# Designing a minibinder for a FAS1-like dehydratase domain

The target is a bacterial FAS1-like dehydratase domain-containing protein.

Target sequence: MAKKLLVYDELEVGRKFKPATYTLTKETIGKYAEAVEDRNPLYLDEAQAKNSAFKGLISHPTTAAIYSLASIMTEGEMPPGGIHAKQFFEFHTPARPGDALTTTATVVDKYIKREKKYVVFETTTVNQKGEKIVTGKMTAIIPQ

Starting binder: MILEVKVKRFDDRAVITIKVKREDDEEKEFFEALKVASDLILELLGPNPDVVVVVEIDFEDEE

This is the structural model for those sequences.
């Protein structure tokens, strides 16, 4: 089933999105690293990763762009003409194989500037132990 | 296209600021910016839970 589109008037400040879970495995982490053409041993080579400061394999940091948006995407996709104006991330703890990452999201601001409709989303991603992995703030122009 | 990468370090955080020239494939530009920062994110983050790495990506329409 196709997802509906995000609509500016439906994105009230304070609106909370359904939590979404993203599961990491050695396989998914490695496939992602290959797809972004980053062969850092921290993503691919468990023996070398165990000898690193991280003491094991970790997820590629750019994966945060995927799982941070998962909660918002349960409610709809960017409409035509939508613009990603600004992105902010705070990285706290690396995500690892076996982690189940739960992301929550809230609309924290909306405003009109130069006739463009802006919405600001805040996201928080935690692992199964409740440890904070990454938080995000996304500013988008949503013309619908 | 990445126009600028700046890094500032503080006691409890490091801030990476990336300015990106907006082009047709916005999603690709966003991921390329994060990819450029990825090794820096890991190096600055380390295993120390008291340190936070902040990445700010700002899309510009001109240049």
């Amino acid at each position: 089933m196709a997802k509906k589109l995000l609509v500016y008037d439906e994105l009230e400040v304070g609106r909370k999105f359904k939590p979404a879970t993203y599961t990491l495995t050695k396989e998914t982490i490695g496939k992602y690293a290959e797809a972004v053409e980053d062969r850092n041993p921290l993503y691919l080579d468990e023996a070398q990763a165990k000898n690193s400061a991280f003491k094991g394999l970790i997820s590629h940091p750019t994966t945060a762009a995927i799982y941070s948006l998962a909660s918002i995407m349960t409610e709809g996709e960017m409409p035509p003409g939508g613009i990603h104006a600004k992105q902010f991330f705070e990285f706290h703890t690396p995500a690892r194989p076996g982690d189940a990452l739960t992301t929550t999201a809230t609309v924290v601001d909306k405003y009109i500037k130069r006739e463009k409709k802006y919405v600001v989303f805040e996201t928080t991603t935690v692992n199964q132990k409740g440890e904070k992995i990454v938080t995000g703030k996304m500013t988008a122009i949503i013309p619908q | 296209m990445i126009l600028e990468v700046k890094v500032k370090r503080f006691d409890d955080r490091a801030v990476i600021t990336i300015k990106v020239k907006r082009e047709d494939d916005e999603e690709k530009e966003f991921f390329e910016a994060l990819k450029v920062a990825s090794d820096l994110i890991l190096e600055l983050l380390g295993p120390n839970p008291d340190v936070v790495v902040v990445v700010e990506i700002d899309f510009e329409d001109e240049e």

All structures and changes in binding described here are predicted rather than measured.

Trial 1. E23G, I41T, L42T and V54I are predicted to render the binder more potent than the starting design. On the binder's helix, L42 lies against target Y43, F54, I58 and P61, whereas the smaller T42 keeps only Y43 but hydrogen-bonds to it. Binder T41 retains target P61 and F91, binder I54 keeps target F88 but loses E90, and position 23 makes no lasting contact. The new hydrogen bond may help, though no mutation is isolated. All four carry forward into the running best.

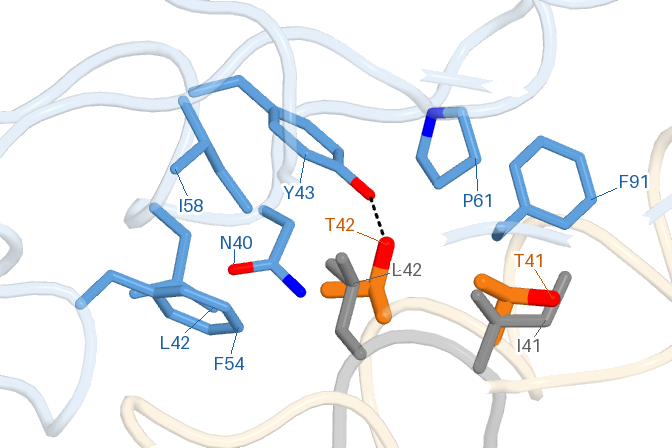
L42T and I41T near target Y43, F54, P61 and F91, with old side chains gray, new ones orange and target residues blue. Throughout, dashed lines are the polar contacts of just the one model drawn; the discussion ignores those that don't recur across predictions.

Trial 2. Per the model, F59L probably leaves recognition of the target intact. Both residues touch target H84 and A85 and form a backbone hydrogen bond with A85, so the aromatic ring seems dispensable. The running best keeps F59.

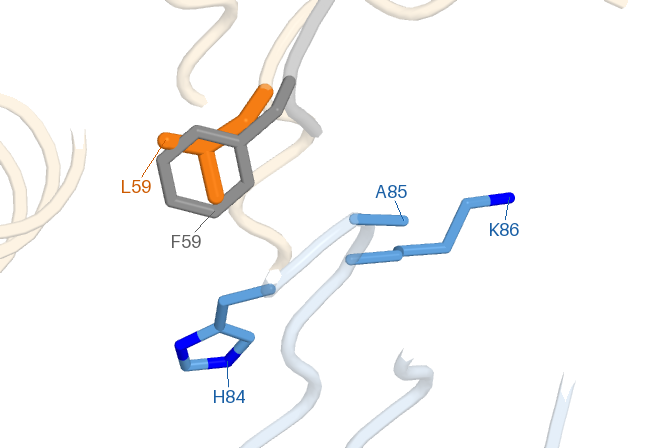
F59L beside target H84, A85 and K86.

Trial 3. Carrying E26N, S38Q and F59L, the binder improves on the running best in predicted binding. Binder E26 only grazes the target, while N26 rests against target I83 and H84 and hydrogen-bonds to the H84 backbone. The longer Q38 gives up serine's contact with target P61 and bond to the T62 backbone, but reaches V36 and H60. Since F59L alone is neutral, the gain probably comes from one or both of the new amides. All three mutations are kept.

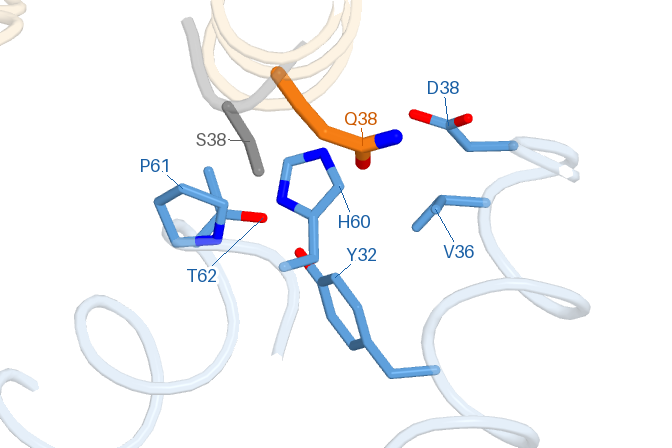
S38Q among target V36, H60, P61 and T62.

Trial 4. After R22E, Q38K and L45F, the binder is expected to show a large loss in affinity. In the running best, binder R22 touches target I83, binder Q38 meets target V36, H60 and T62, and binder L45 meets target F54 and P61. The variant cannot be placed reliably on the target, so contacts cannot tell whether the altered charges or the added bulk are responsible. It is discarded.

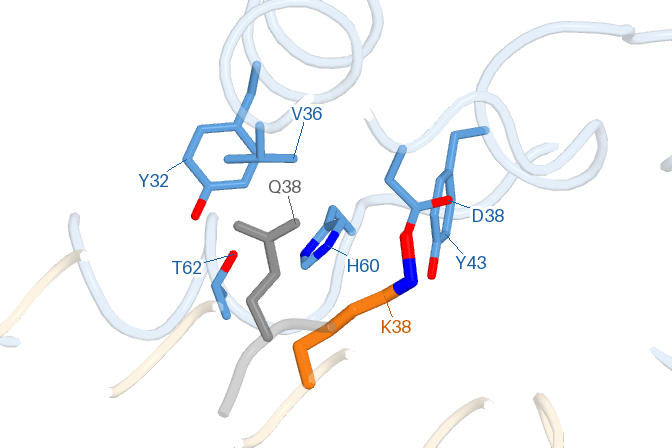
Q38K near target V36, D38, H60 and T62.

Trial 5. Given L3E and E63Q, the binder is predicted to bind the target better. Position 3 has no lasting contact either way, and Q63 loses the glutamate's faint touch on target R114. Elsewhere, binder Q38 gains hydrogen bonds to target D38, Y43 and the T62 backbone, a role that suits an amide able both to donate and to accept. The mutated residues' own contacts do not explain the gain. Both mutations carry forward.

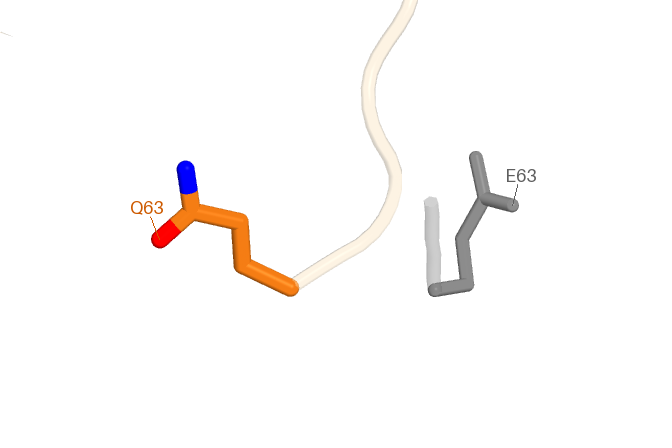
E63Q, with the old binder overlaid on the new pose and no target residue near enough to draw.

Trial 6. If V55A and E62I are introduced, the computed verdict for binding is impairment. Binder A55 preserves the backbone hydrogen bond to target F89 but no longer reaches F91. Binder I62 still touches target R114 but cannot form the glutamate's salt bridge. Either the lost hydrophobic contact or the lost charge pair could matter, and neither mutation is kept.

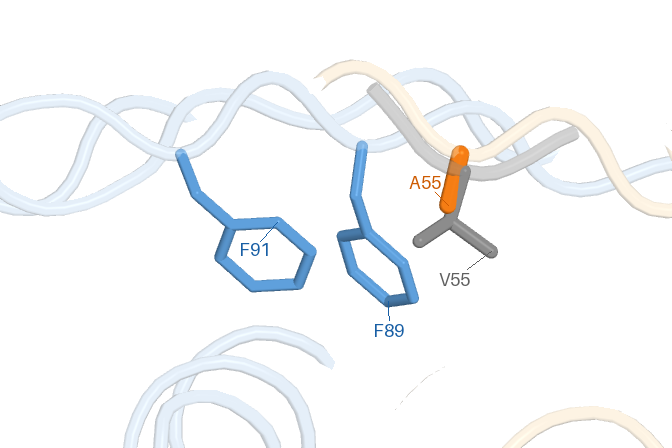
V55A beside target F89 and F91.

Trial 7. Q38R and V55G render the binder far less potent in predicted binding. No trustworthy arrangement of the complex emerges, so only the old contacts offer clues. Arginine may disturb the bonds from binder Q38 to target D38, Y43 and T62. Glycine removes the side chain that meets target F91 and may loosen the binder's strand. The running best stands.

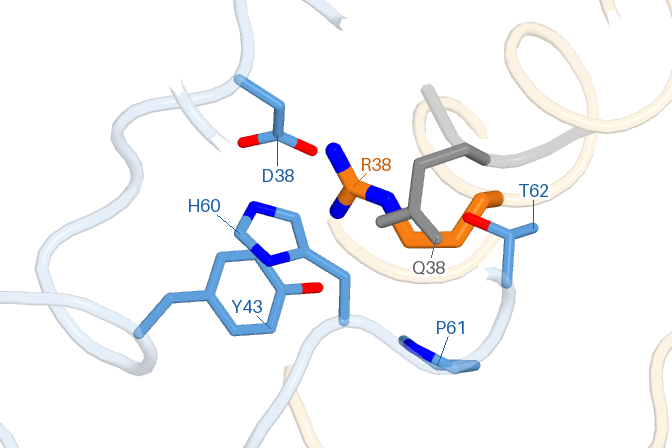
Q38R, overlaid on the earlier design's pose, near target D38, Y43, H60 and T62.

Trial 8. According to the model, V52I probably makes no difference to recognition. Binder V52 touches target E90 and H92, while isoleucine touches only E90. The extra carbon finds no new partner, and valine stays.

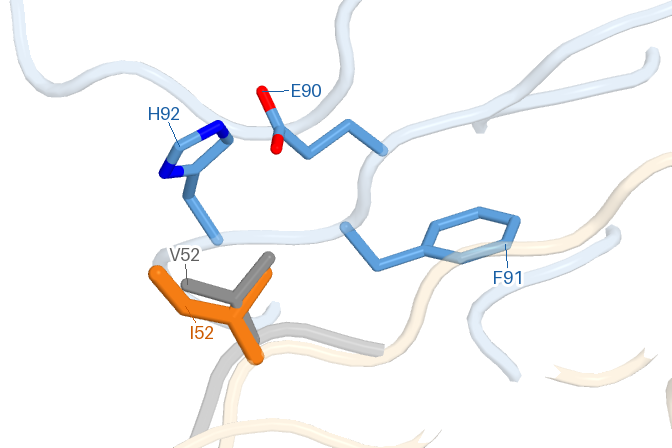
V52I beside target E90, F91 and H92.

Trial 9. Carrying I57H, the binder is greatly impaired in modelled binding. The backbone of binder I57 pairs with target Q87, but H57 bonds to the backbones of target H84 and A85. Binder V53 now pairs with target F89, and binder V51 with target F91. The strand thus appears to slip by two residues, and the helix loses contacts with target I66 and D38. A side chain can evidently matter even where the contact runs through the backbone. I57 is retained.

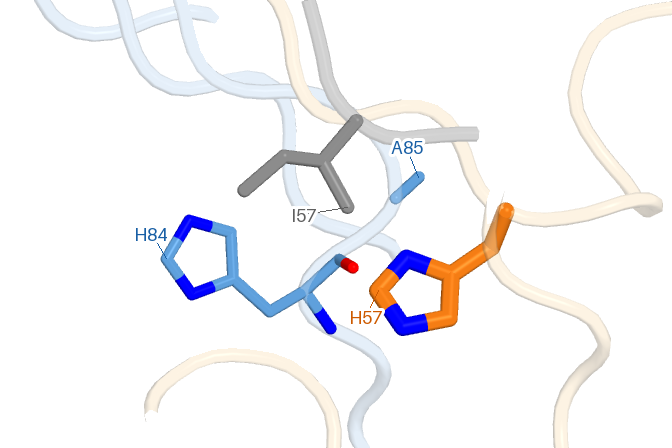
I57H near target H84 and A85, with the old binder overlaid on the new pose.

Trial 10. After D39K, the binder shows a predicted gain in affinity over the running best. Binder D39 sits close to the like charge of target D38, whereas K39 forms a salt bridge with target E37. Binder K35 also pairs with E37, and binder F31 moves from target I66 to A35 and V36. Replacing repulsion with attraction at this acidic patch is the likely reason, and D39K carries forward.

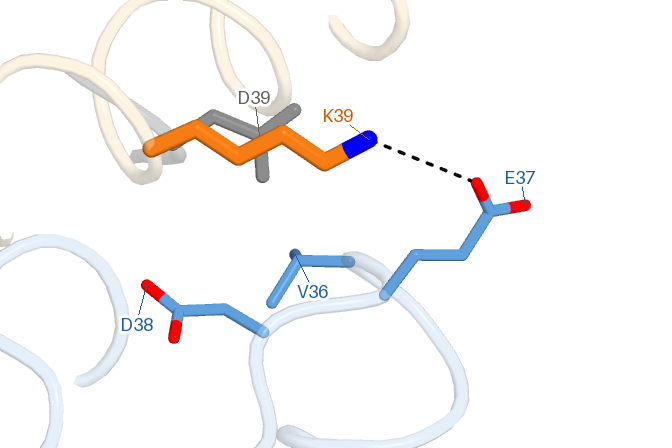
D39K beside target V36, E37 and D38.

Trial 11. If the binder is given P47E, it is expected to bind the target better. Neither residue holds a contact with the target, and binder L45 loses its touch on target P61. Replacing proline may alter the end of the helix, but the contacts do not account for the result. P47E joins the running best.

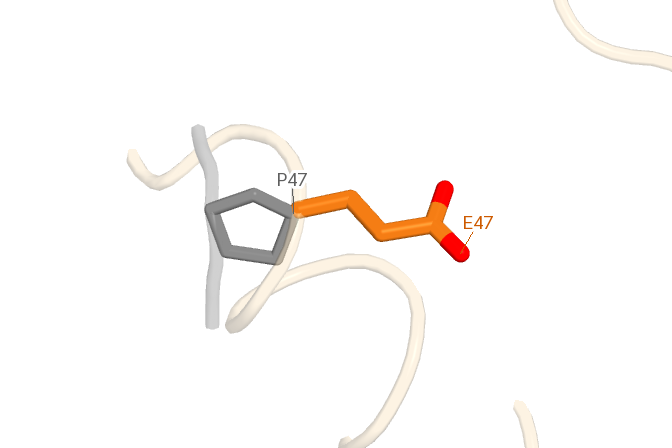
P47E, with no target residue near enough to draw.

Trial 12. With R13K introduced, the predicted verdict for binding is no change. The swap preserves a positive charge at a binder position that has no regular partner on the target. R13 stays.

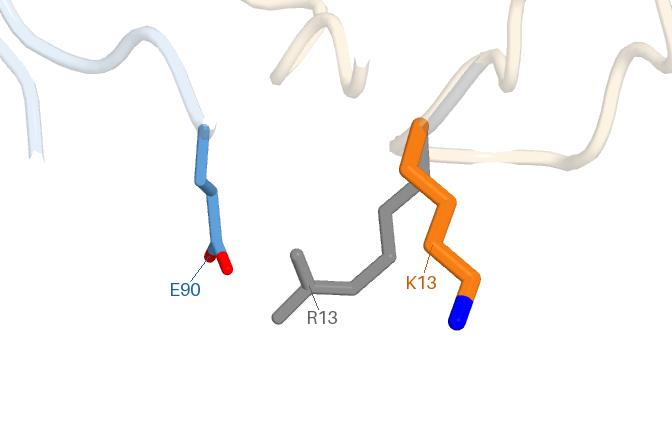
R13K with target E90.

Trial 13. F30L, L34F and Q38F are computed to render the binder much less potent. Binder L30 keeps target H84 but loses L69 and Q87, which binder F34 picks up. Binder F38 lies against target P61, T62, A65, F89 and F91, but its ring cannot make the glutamine's hydrogen bonds. The salt bridge from binder K35 to target E37 also goes. New hydrophobic contact seems not to repay the lost polar interactions, although the three effects cannot be separated. None is kept.

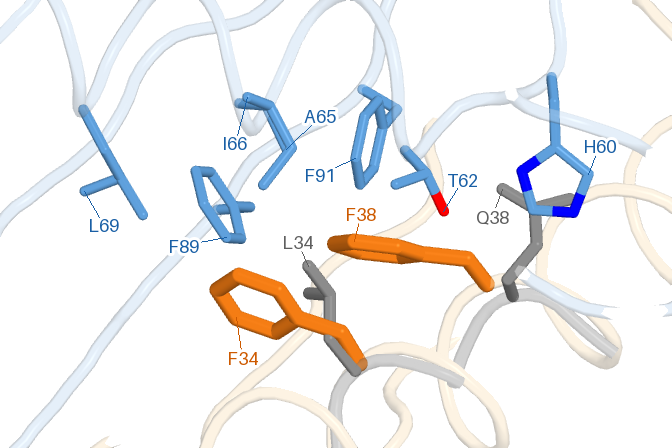
Q38F and L34F among target T62, A65, I66, L69, F89 and F91.

Trial 14. Per the model, V52I on the current running best probably leaves recognition intact. Here both valine and isoleucine touch only target E90. As in trial 8, the two branched side chains seem interchangeable, and V52 remains.

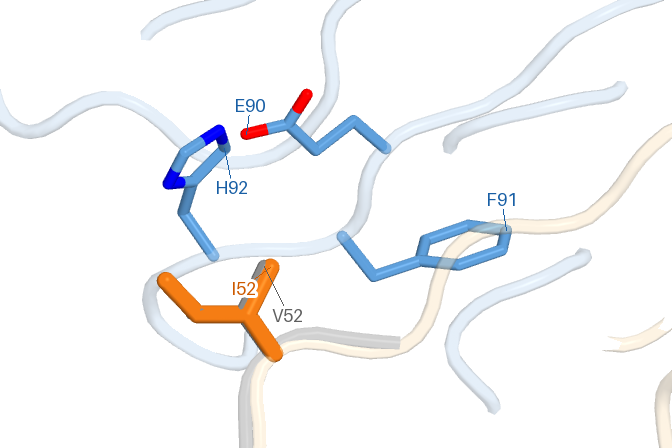
V52I near target E90, F91 and H92.

Trial 15. Carrying N26D, V52A and I57A, the binder falls far below the running best in predicted binding. Binder D26 loses the asparagine's hold on target I83 and H84, echoing the weak contact of the acidic E26 in trial 3. Binder A52 only brushes target E90 and F91. Binder A57 keeps its backbone bond to target Q87, though alanines generally support a strand less well than branched residues do. Any of these could contribute, and all are dropped.

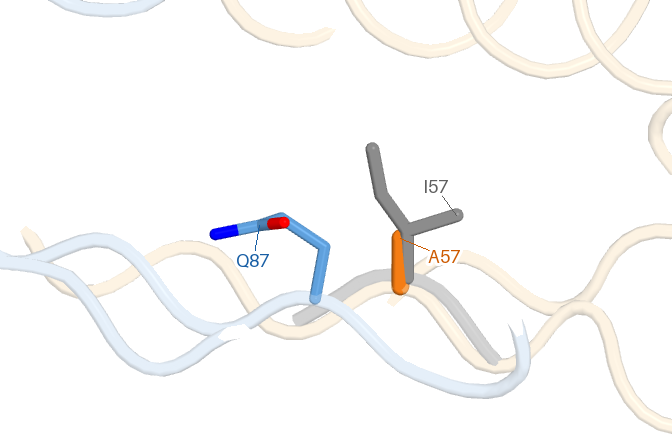
I57A beside target Q87.

Trial 16. After L45P, the binder is predicted to lose affinity. The leucine's contact with target F54 disappears, along with binder T41's contact with target P61 and binder K35's salt bridge to target E37. Proline lacks the backbone hydrogen that a helix normally uses, so distortion could explain why the losses spread. L45 is retained.

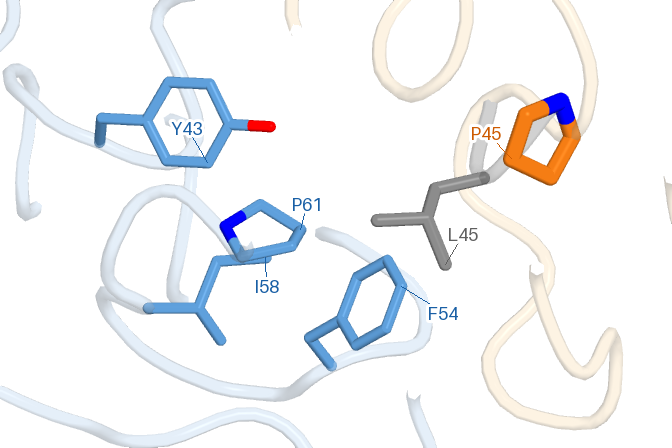
L45P near target Y43, F54, I58 and P61.

Trial 17. Given F30A and Q38R, the binder is expected to bind far worse. Binder R38 looks well connected, with a salt bridge to target D38 and hydrogen bonds to H60, T62 and T63. However, binder A30 loses target L69 and Q87 and scarcely reaches H84, and binder K35 loses its bridge to target E37. Removing the ring may be costly, but arginine also appears in trial 7 and cannot be cleared. Neither mutation is kept.

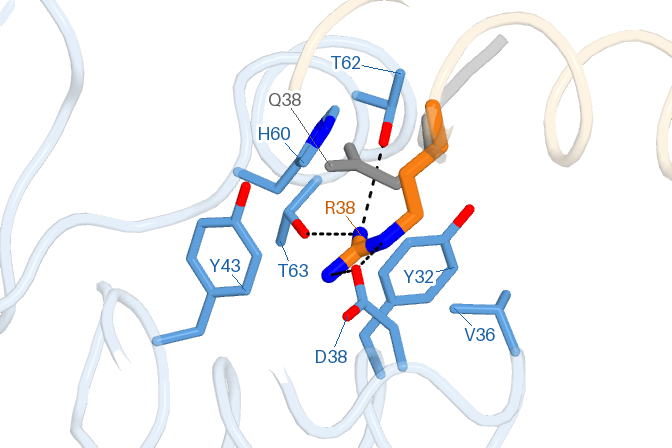
Q38R among target Y32, V36, D38, H60, T62 and T63.

Trial 18. If K35R, T42V and Q63R are introduced, the modelled verdict for binding is impairment. Binder R35 trades the salt bridge with target E37 for a hydrogen bond to the V36 backbone. Binder V42 has threonine's shape without its hydroxyl, so the hydrogen bonds to target D38 and Y43 vanish. Binder R63 finds no lasting partner. The polar losses on the helix are a plausible cause, and the running best is unchanged.

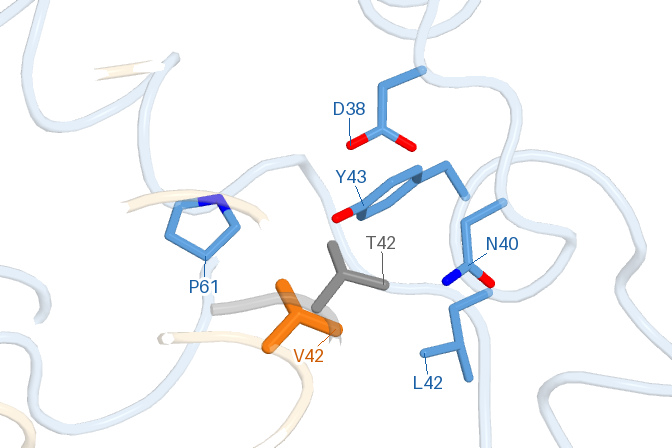
T42V near target D38, N40, Y43 and P61.

Trial 19. T41K and E60M are predicted to render the binder far less potent. Binder K41 keeps target P61 and reaches F91, bringing a charge toward a hydrophobic surface. Binder M60 keeps the backbone bond to target A85 and touches I83 and I141, but loses the hydrogen bond to Y118. Either change could be responsible, and both are discarded.

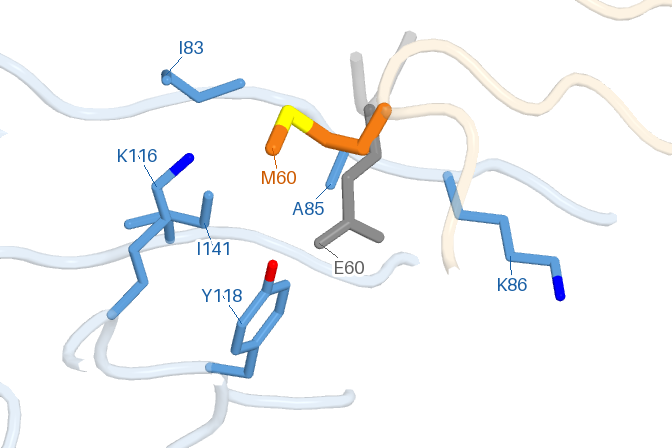
E60M among target I83, A85, Y118 and I141.

The overall best is the design from trial 11, which is predicted to bind far better than the start. It carries L3E, E23G, E26N, S38Q, D39K, I41T, L42T, P47E, V54I, F59L and E63Q, and its interface is modelled with confidence.

Final binder: MIEEVKVKRFDDRAVITIKVKRGDDNEKEFFEALKVAQKLTTELLGENPDVVVIVEIDLEDEQ

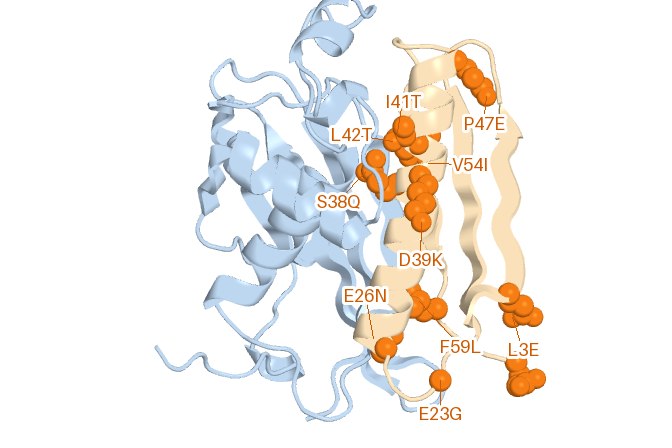
The final complex, with the target pale blue, the binder pale orange and side chains that differ from the start as orange spheres.

The predictions favor a binder that holds this target with both a strand and a helix. Along the strand and the loop after it, binder V53, V55, I57 and L59 pair through their backbones with target F91, F89, Q87 and A85, respectively. Branched hydrophobic residues appear to suit positions 55 and 57, while position 52 accepts valine or isoleucine and position 59 phenylalanine or leucine. Just beyond, binder glutamates 60 and 62 supply polar partners for target Y118 and R114.

On the helix, the favored design has an amide at 26 for the target H84 backbone, an aromatic ring at 30 against target L69, H84 and Q87, and leucines at 34 and 45 against target F89 and F54. Glutamine at 38 and threonine at 42 hydrogen-bond to target D38 and Y43, and lysines at 35 and 39 pair with target E37. The lysine at 39 is supported by a single mutation, whereas most other preferences are inferred from contacts and grouped changes.

The predictions argue most directly against aspartate at binder position 39, proline at 45 and histidine at 57. With less certainty about the individual causes, they also disfavor shrinking positions 30 or 55, placing lysine at 41, and replacing the glutamine at 38 with lysine, arginine or phenylalanine.